# Mutating a minibinder against a Bacillales DUF309 protein

The target was a DUF309 domain-containing protein from Bacillales: MYPQAYIDYLAEFHGARDYFECHEILEDHWKKDPPGERKLHWVGLIQLAVALYHQRRNNFAGAERLMANSIRILASEKDAVESLGLDYSRFIELLRRTHQKIEAHSPYESIMLPIADEALIKACRKQCEKKSYEWGANAAPDAFIIDKHRLRDRTEVIAERDKQIKRRKKSRG

The starting binder had 68 residues: NSKISDVLIKLSQIPDMDDLSDEELEEVVREVAKEEGLSDEETEEVIKIILKYKALGSIDKMLFEYVQ

A model of the two together, with the target as the first chain:
Amino acid sequence: MYPQAYIDYLAEFHGARDYFECHEILEDHWKKDPPGERKLHWVGLIQLAVALYHQRRNNFAGAERLMANSIRILASEKDAVESLGLDYSRFIELLRRTHQKIEAHSPYESIMLPIADEALIKACRKQCEKKSYEWGANAAPDAFIIDKHRLRDRTEVIAERDKQIKRRKKSRG
Amino acid sequence: NSKISDVLIKLSQIPDMDDLSDEELEEVVREVAKEEGLSDEETEEVIKIILKYKALGSIDKMLFEYVQ
Repeated sequence: MYPQAYIDYLAEFHGARDYFECHEILEDHWKKDPPGERKLHWVGLIQLAVALYHQRRNNFAGAERLMANSIRILASEKDAVESLGLDYSRFIELLRRTHQKIEAHSPYESIMLPIADEALIKACRKQCEKKSYEWGANAAPDAFIIDKHRLRDRTEVIAERDKQIKRRKKSRG
Repeated sequence: NSKISDVLIKLSQIPDMDDLSDEELEEVVREVAKEEGLSDEETEEVIKIILKYKALGSIDKMLFEYVQ
């Protein structure tokens, strides 16, 4: 059985192409474990999504750095990658090709992670259906998804900042 | 700045960053920045960024805004 957060990540990754949400989902999952037990392969998958987010926004330098680090991590995590139902060799080959495209400043093109387990594909398709996503969508998402770090979080950023200001004032008081 | 981006990526991988006090977080940032060869000015910029995102409750979101 795969963690629900991983299935949700894959549905966002292959459906909405919402790489910001991919980050949020796996970041929350990664942080649920105590620091000494947190798994590095989640960091690798998180940085993969953030790299593609930057590529799509034409931040090729940032995308390159994140993709390089994602590959370094995931290549060192063969057993974990295979336990996540991915074809390790095809997965690393795909990421290296994508890294080369980023280095060449090639425009973003959607990718499909090489899932080897049919049960995982079925679970992900079911999650996409629930969210009204098309599994394997190639259409460019709207500006909200492309710029989501600025557009979705603005109200949440302001509210959290106000909360932290009140906490700091209280601590010093 | 490529050194700033590299430091931010390294900091995002440290498991306990969100649990540190502001003072502890600054100490970690200064240590990583020194190892990576950041100037004093670059180090202060990293500290400003990380404290902003700590206050927002999600240090890793800095990777969307400041990595290049």

The mostly helical target site offered nonpolar and aromatic surface at F20, V50, Y53 and L66, alongside charged residues such as E27, K31, R38 and R65. The binder met it through helices 1 and 4 and the loop following each.

Every complex was modelled, and every binding outcome was predicted from those models rather than measured. Each round mutated the current lead, initially the starting design.

## Round 1: D18M, F64R

Binder loop residue D18 paired with target K31, while F64, in helix 4, nestled against target F20, H23, V50, Y53 and H149. With D18M and F64R, predicted affinity decreased sharply, and no reliable pose emerged. Placing a charge in that largely hydrophobic pocket was a plausible cause.

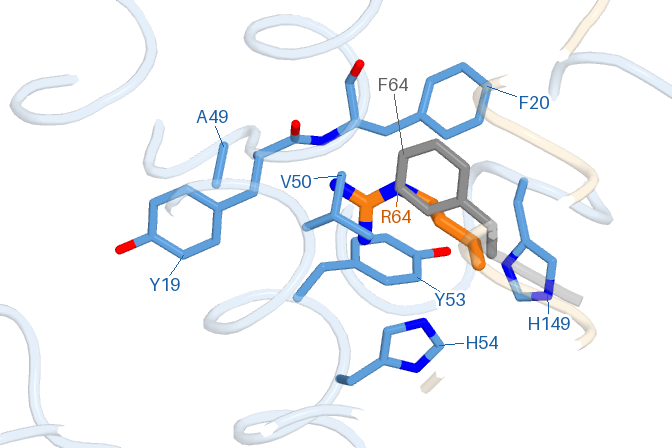
F64R (old side chain gray, new orange) is overlaid on the earlier pose beside target F20, V50 and Y53 (blue). Throughout, dashed lines are the polar contacts of just the one model drawn; the description keeps to bonds found in a majority of the models.

## Round 2: D16P, L56I, L63I

Binder D16 rested on target P35, L56 had no stable partner, and the L63 backbone hydrogen-bonded to target H54. D16P, L56I and L63I made the modelled interaction much weaker, leaving its geometry uncertain. Proline may have distorted the loop, or the β-branched isoleucines their helices.

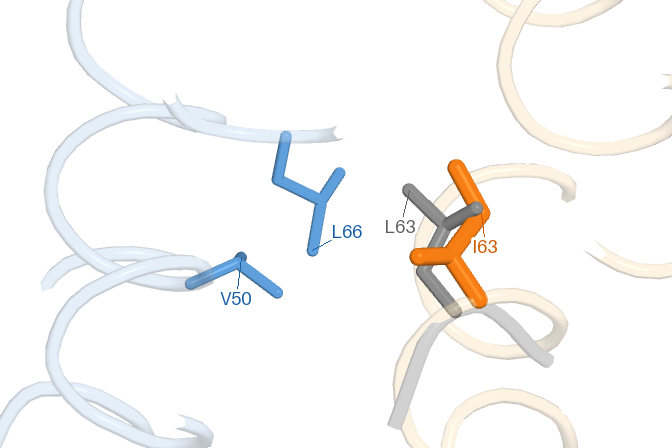
L63I appears with target V50 and L66.

## Round 3: I9T, D18L, G57I

I9T altered a helix 1 residue packed against target R65 and L66, D18L removed the partner of target K31, and G57I enlarged an unengaged loop glycine. The set was expected to hurt badly. No dependable pose remained, perhaps partly because threonine offered less nonpolar surface.

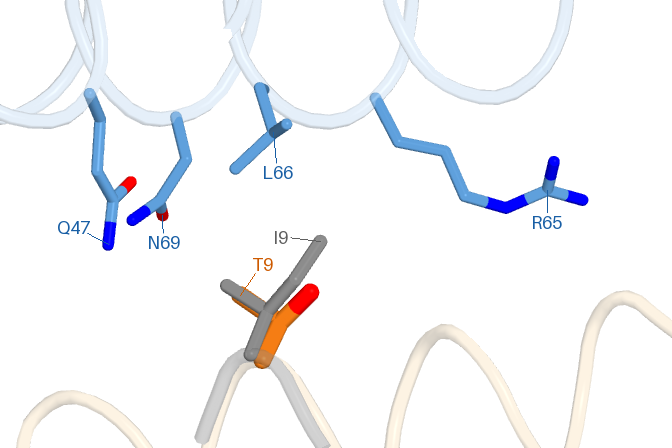
I9T is overlaid on the earlier pose near target R65, L66 and N69.

## Round 4: L63S, F64M, E65D

In helix 4, L63 and E65 hydrogen-bonded to target H54 and H149 respectively, flanking the pocket residue F64. Predicted affinity decreased steeply with L63S, F64M and E65D. The binder could not be placed reliably; losing the ring and destabilizing the helix were both possible explanations.

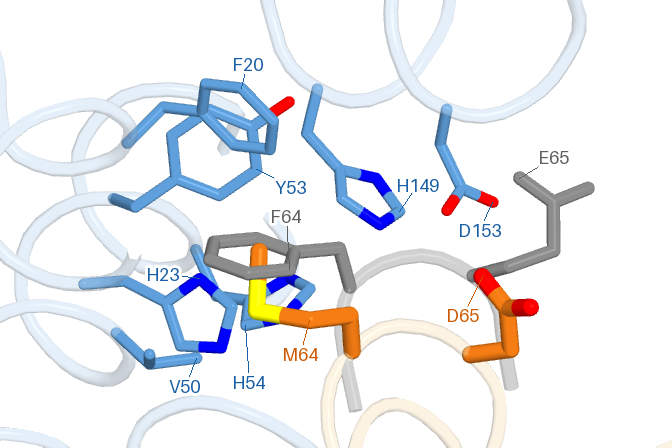
F64M and E65D appear with target F20, Y53 and H149.

## Round 5: D6L, I9T, D16E, E65Q

Binder D6 and I9 contacted target R65, D16 met target P35, and E65 bonded to target H149. After D6L, I9T, D16E and E65Q, the modelled interaction became far weaker. Without a trustworthy pose, the cause stayed unresolved.

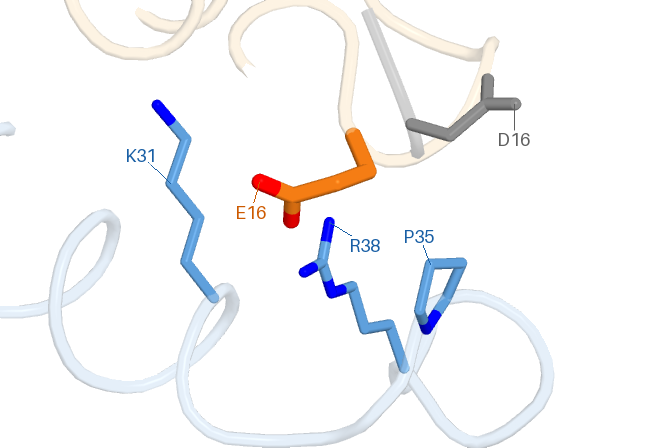
D16E is superimposed on the earlier pose near target K31, P35 and R38.

## Round 6: D6G, I9T, F64H

D6G and I9T changed two neighbours of target R65, and F64H made the pocket ring more polar. Together they were expected to hurt greatly. New contacts were uncertain, but two hydrophobic patches may have suffered at once.

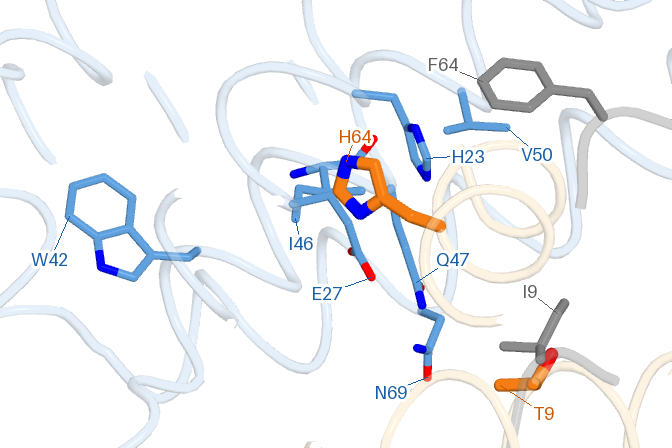
F64H and I9T are overlaid on the earlier pose with target H23, Q47 and V50.

## Round 7: I14K, L63F, F64M, V67A

Binder I14 grazed target W30, L63 and F64 met target H54 and the pocket, and V67, in the terminal loop, lay against target G62 and L66. I14K, L63F, F64M and V67A brought a large decrease in predicted affinity. No convincing pose emerged, possibly because the reshaped nonpolar face fitted poorly.

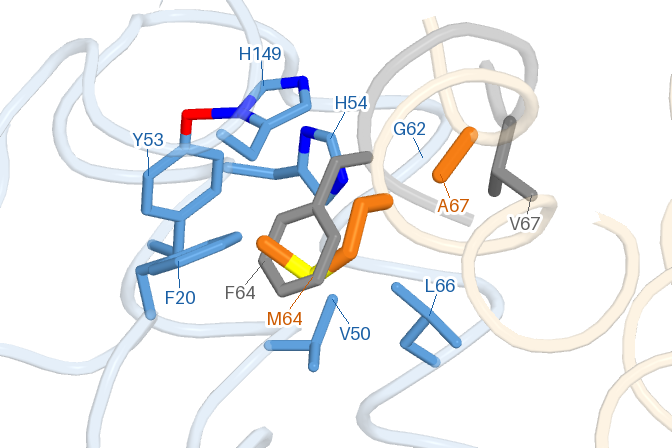
F64M and V67A appear with target F20, Y53, G62 and L66.

## Round 8: D19E, L56F, D60R, L63T

Binder D19 and L56 lacked stable contacts, helix 4 residue D60 sat against the similarly charged target E27, and L63 bonded to target H54. With D19E, L56F, D60R and L63T, predicted affinity increased, and this variant became the current lead.

R60 formed a salt bridge with target E27 and leaned on target W30, though close to the positive target K31. E19 reached target R38, T63 kept the backbone bond, and F56 stayed unengaged. Better charge pairing probably contributed, although no mutation was tested alone.

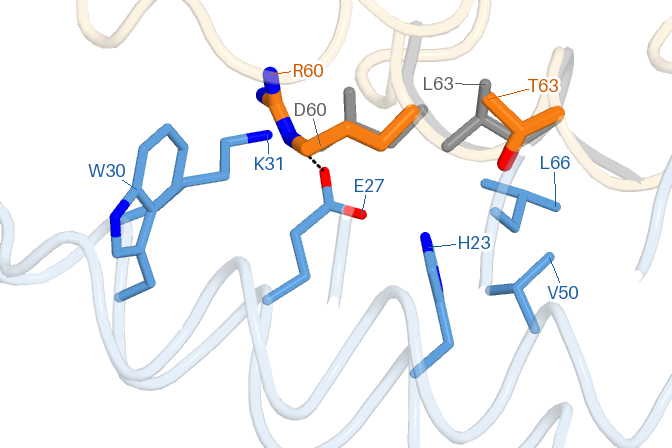
D60R and L63T appear with target E27, W30 and V50.

## Round 9: S12T, P15A, E19K, E65V

Binder S12 brushed target Q47, P15 contacted target P35 and R38, and E19 and E65 formed salt bridges with target R38 and R150. The modelled interaction got much weaker with S12T, P15A, E19K and E65V.

T12 gained a hydrogen bond to target Q47, and A15 kept proline's contacts. However, K19 faced the positive target R38, and V65 only skimmed target H149. The lost charge pairs likely outweighed the gain.

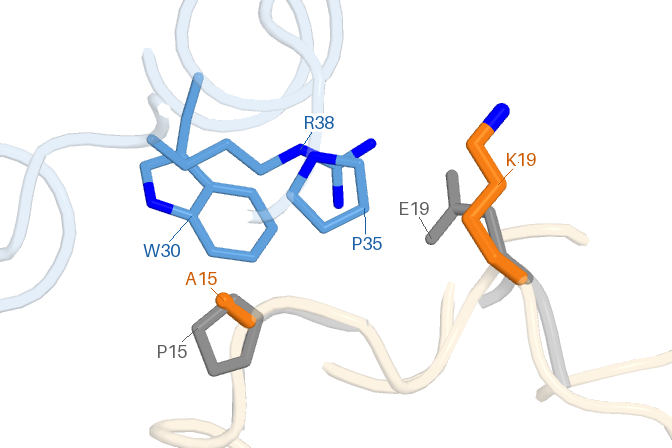
P15A and E19K appear with target W30, P35 and R38.

## Round 10: Q13W, F64Y, Q68L

Q13W and Q68L replaced residues hydrogen-bonded to target N69 and R65, the latter through its backbone, while F64Y added a hydroxyl to the pocket ring. Predicted affinity decreased greatly, with no credible pose. Crowding by tryptophan or tyrosine was one possibility.

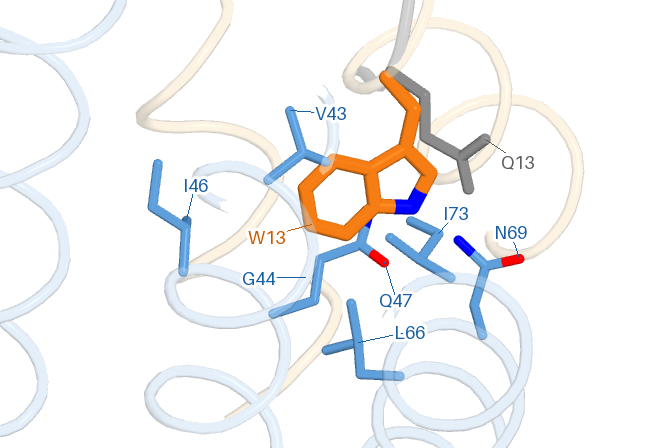
Q13W is overlaid on the earlier pose among target V43, Q47, N69 and I73.

## Round 11: I9Y, E19D, R60D, F64L

Binder I9 touched target R65, L66 and N69, E19 and R60 paired with target R38 and E27, and F64 occupied the pocket. I9Y, E19D, R60D and F64L were expected to hurt severely. Placement became unreliable, perhaps through disturbed packing and renewed repulsion from target E27.

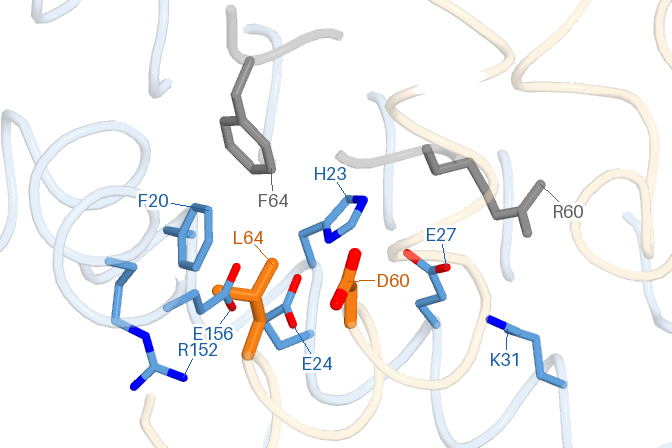
F64L and R60D are superimposed on the earlier pose near target F20, H23 and E27.

## Round 12: F56K, R60T

F56, in helix 3, had no lasting contact, while R60 paired with target E27 near target K31. F56K and R60T made the modelled interaction stronger, and both were carried forward.

K56 formed a salt bridge with target D153, and T60 hydrogen-bonded to target H23 and E27. Binder D18 switched from target K31 to R38. The new pairings, relief of repulsion from target K31, or both could explain the gain.

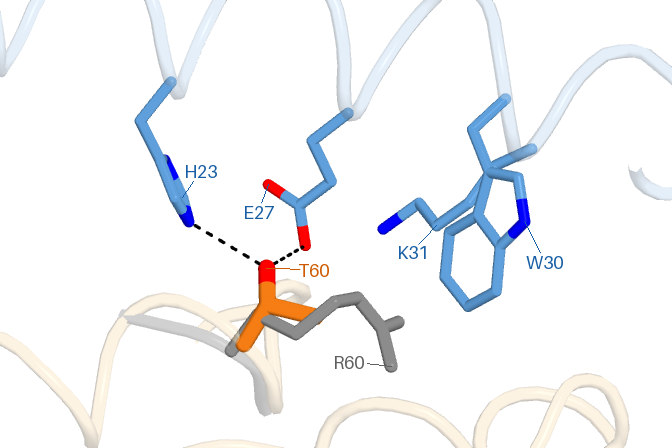
R60T appears with target H23, E27, W30 and K31.

## Round 13: D6I, P15A, D16L, D18L

Binder D6 paired with target R65, and loop residues P15, D16 and D18 together engaged target P35 and R38. Under D6I, P15A, D16L and D18L, predicted affinity decreased drastically. The pose was uncertain, but stripping acidic groups from near target arginines may have been costly.

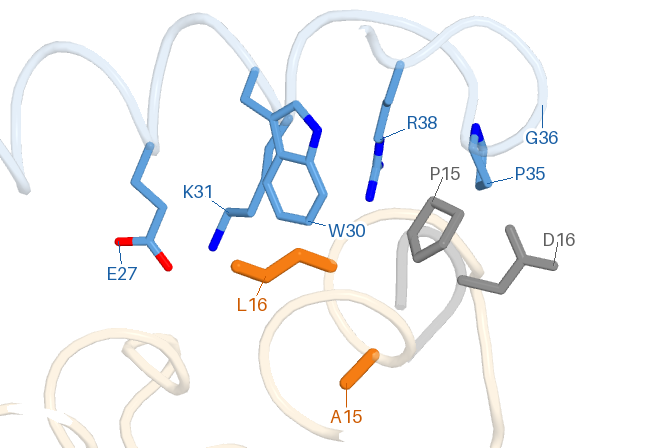
D16L and P15A are overlaid on the earlier pose beside target P35 and R38.

## Round 14: S2M, K61R, V67Y

Binder S2 grazed target R65, K61 lay on target F20 and H23 while pairing with target E24, and V67 contacted target N59, G62 and L66. S2M, K61R and V67Y left the modelled interaction far weaker.

M2 settled against target R65, and R61 kept lysine's contacts but approached the positive target R152. Y67 lost its hold, and neighbouring Q68 lost its backbone bond, suggesting that tyrosine was too bulky.

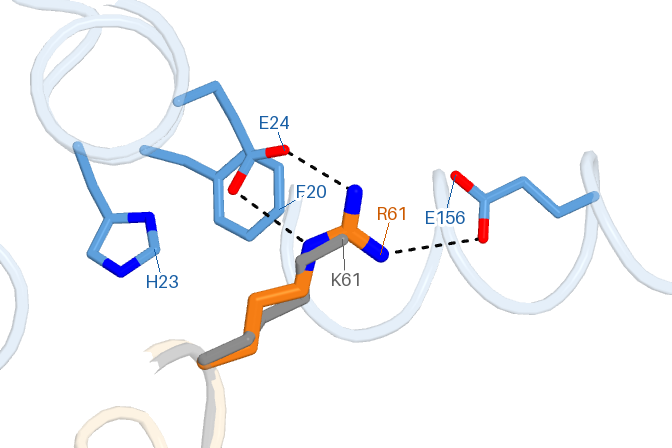
K61R appears with target F20, H23 and E24.

## Round 15: E19V, T60Q, V67H

E19V removed a partner of target R38, T60Q lengthened the side chain bonded to target H23 and E27, and V67H put a ring beside target G62. The combination was expected to hurt substantially. With no reliable pose, a lost salt bridge and crowding were only candidate causes.

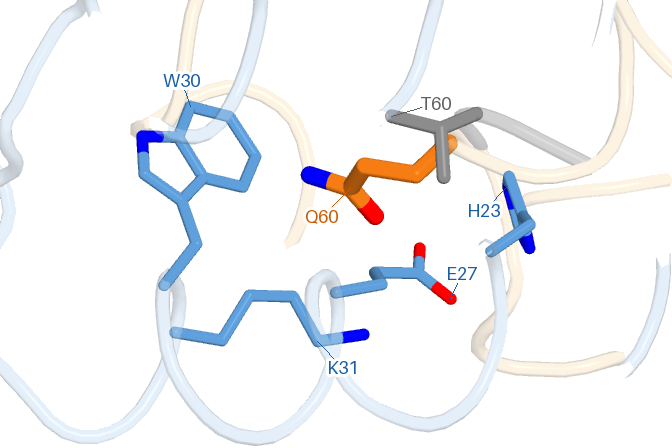
T60Q is overlaid on the earlier pose near target H23 and E27.

## Round 16: D6N, K61G, T63L

Binder D6 and K61 formed salt bridges with target R65 and E24, and the T63 backbone bonded to target H54. Predicted affinity increased with D6N, K61G and T63L, which were kept.

Both salt bridges vanished, while L63 retained the backbone bond. Binder S58 and the G61 backbone gained hydrogen bonds to target H23, as did the I59 and T60 backbones to target E27. Removing the lysine side chain may have let helix 4 sit closer.

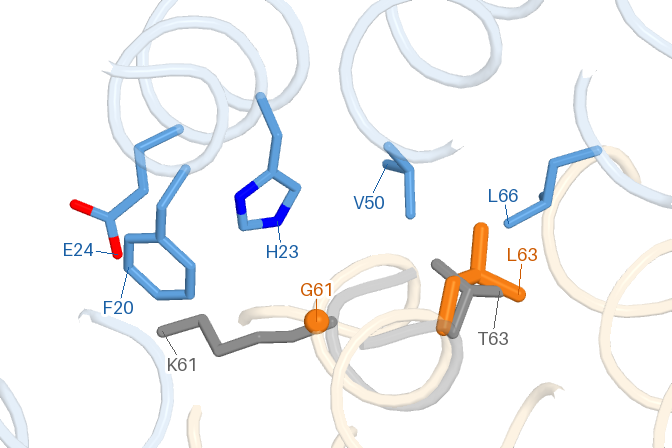
K61G and T63L appear with target F20, H23, E24 and V50.

## The final design: D6N, D19E, L56K, D60T, K61G

The round 16 variant was the best overall, with far higher predicted affinity than the start: NSKISNVLIKLSQIPDMDELSDEELEEVVREVAKEEGLSDEETEEVIKIILKYKAKGSITGMLFEYVQ

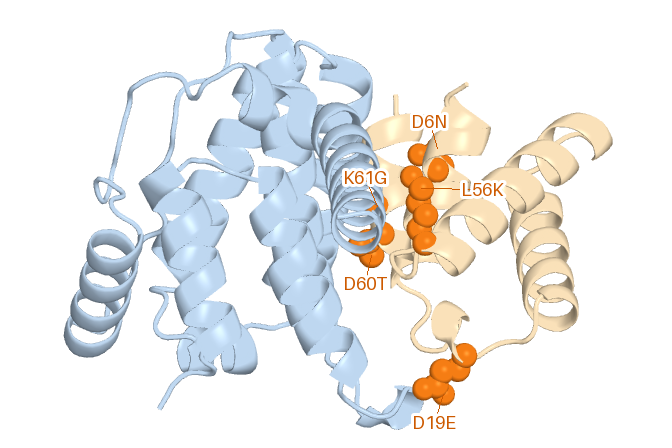
The final complex shows the target in pale blue, the binder in pale orange and the changed side chains as orange spheres.

## What this target wants

The predictions favored nonpolar anchors: binder F64 in the pocket around target F20, V50 and Y53, with I9 and a compact V67 against target L66. Every variant replacing one fared far worse, though always alongside other mutations. Binder position 63 accepted leucine or threonine.

Near target H23 and E27, the models preferred small residues with accessible hydrogen-bonding groups, as in binder S58, T60 and G61. They also favored acidic binder residues at 18 and 19 facing target R38, and lysine at 56 facing target D153. The salt bridges from binder positions 6 and 61 were dispensable in the final combination.

The predictions argued against bulky rings at binder position 67, like charges facing target E27 or R38, and giving up F64, even for another aromatic residue.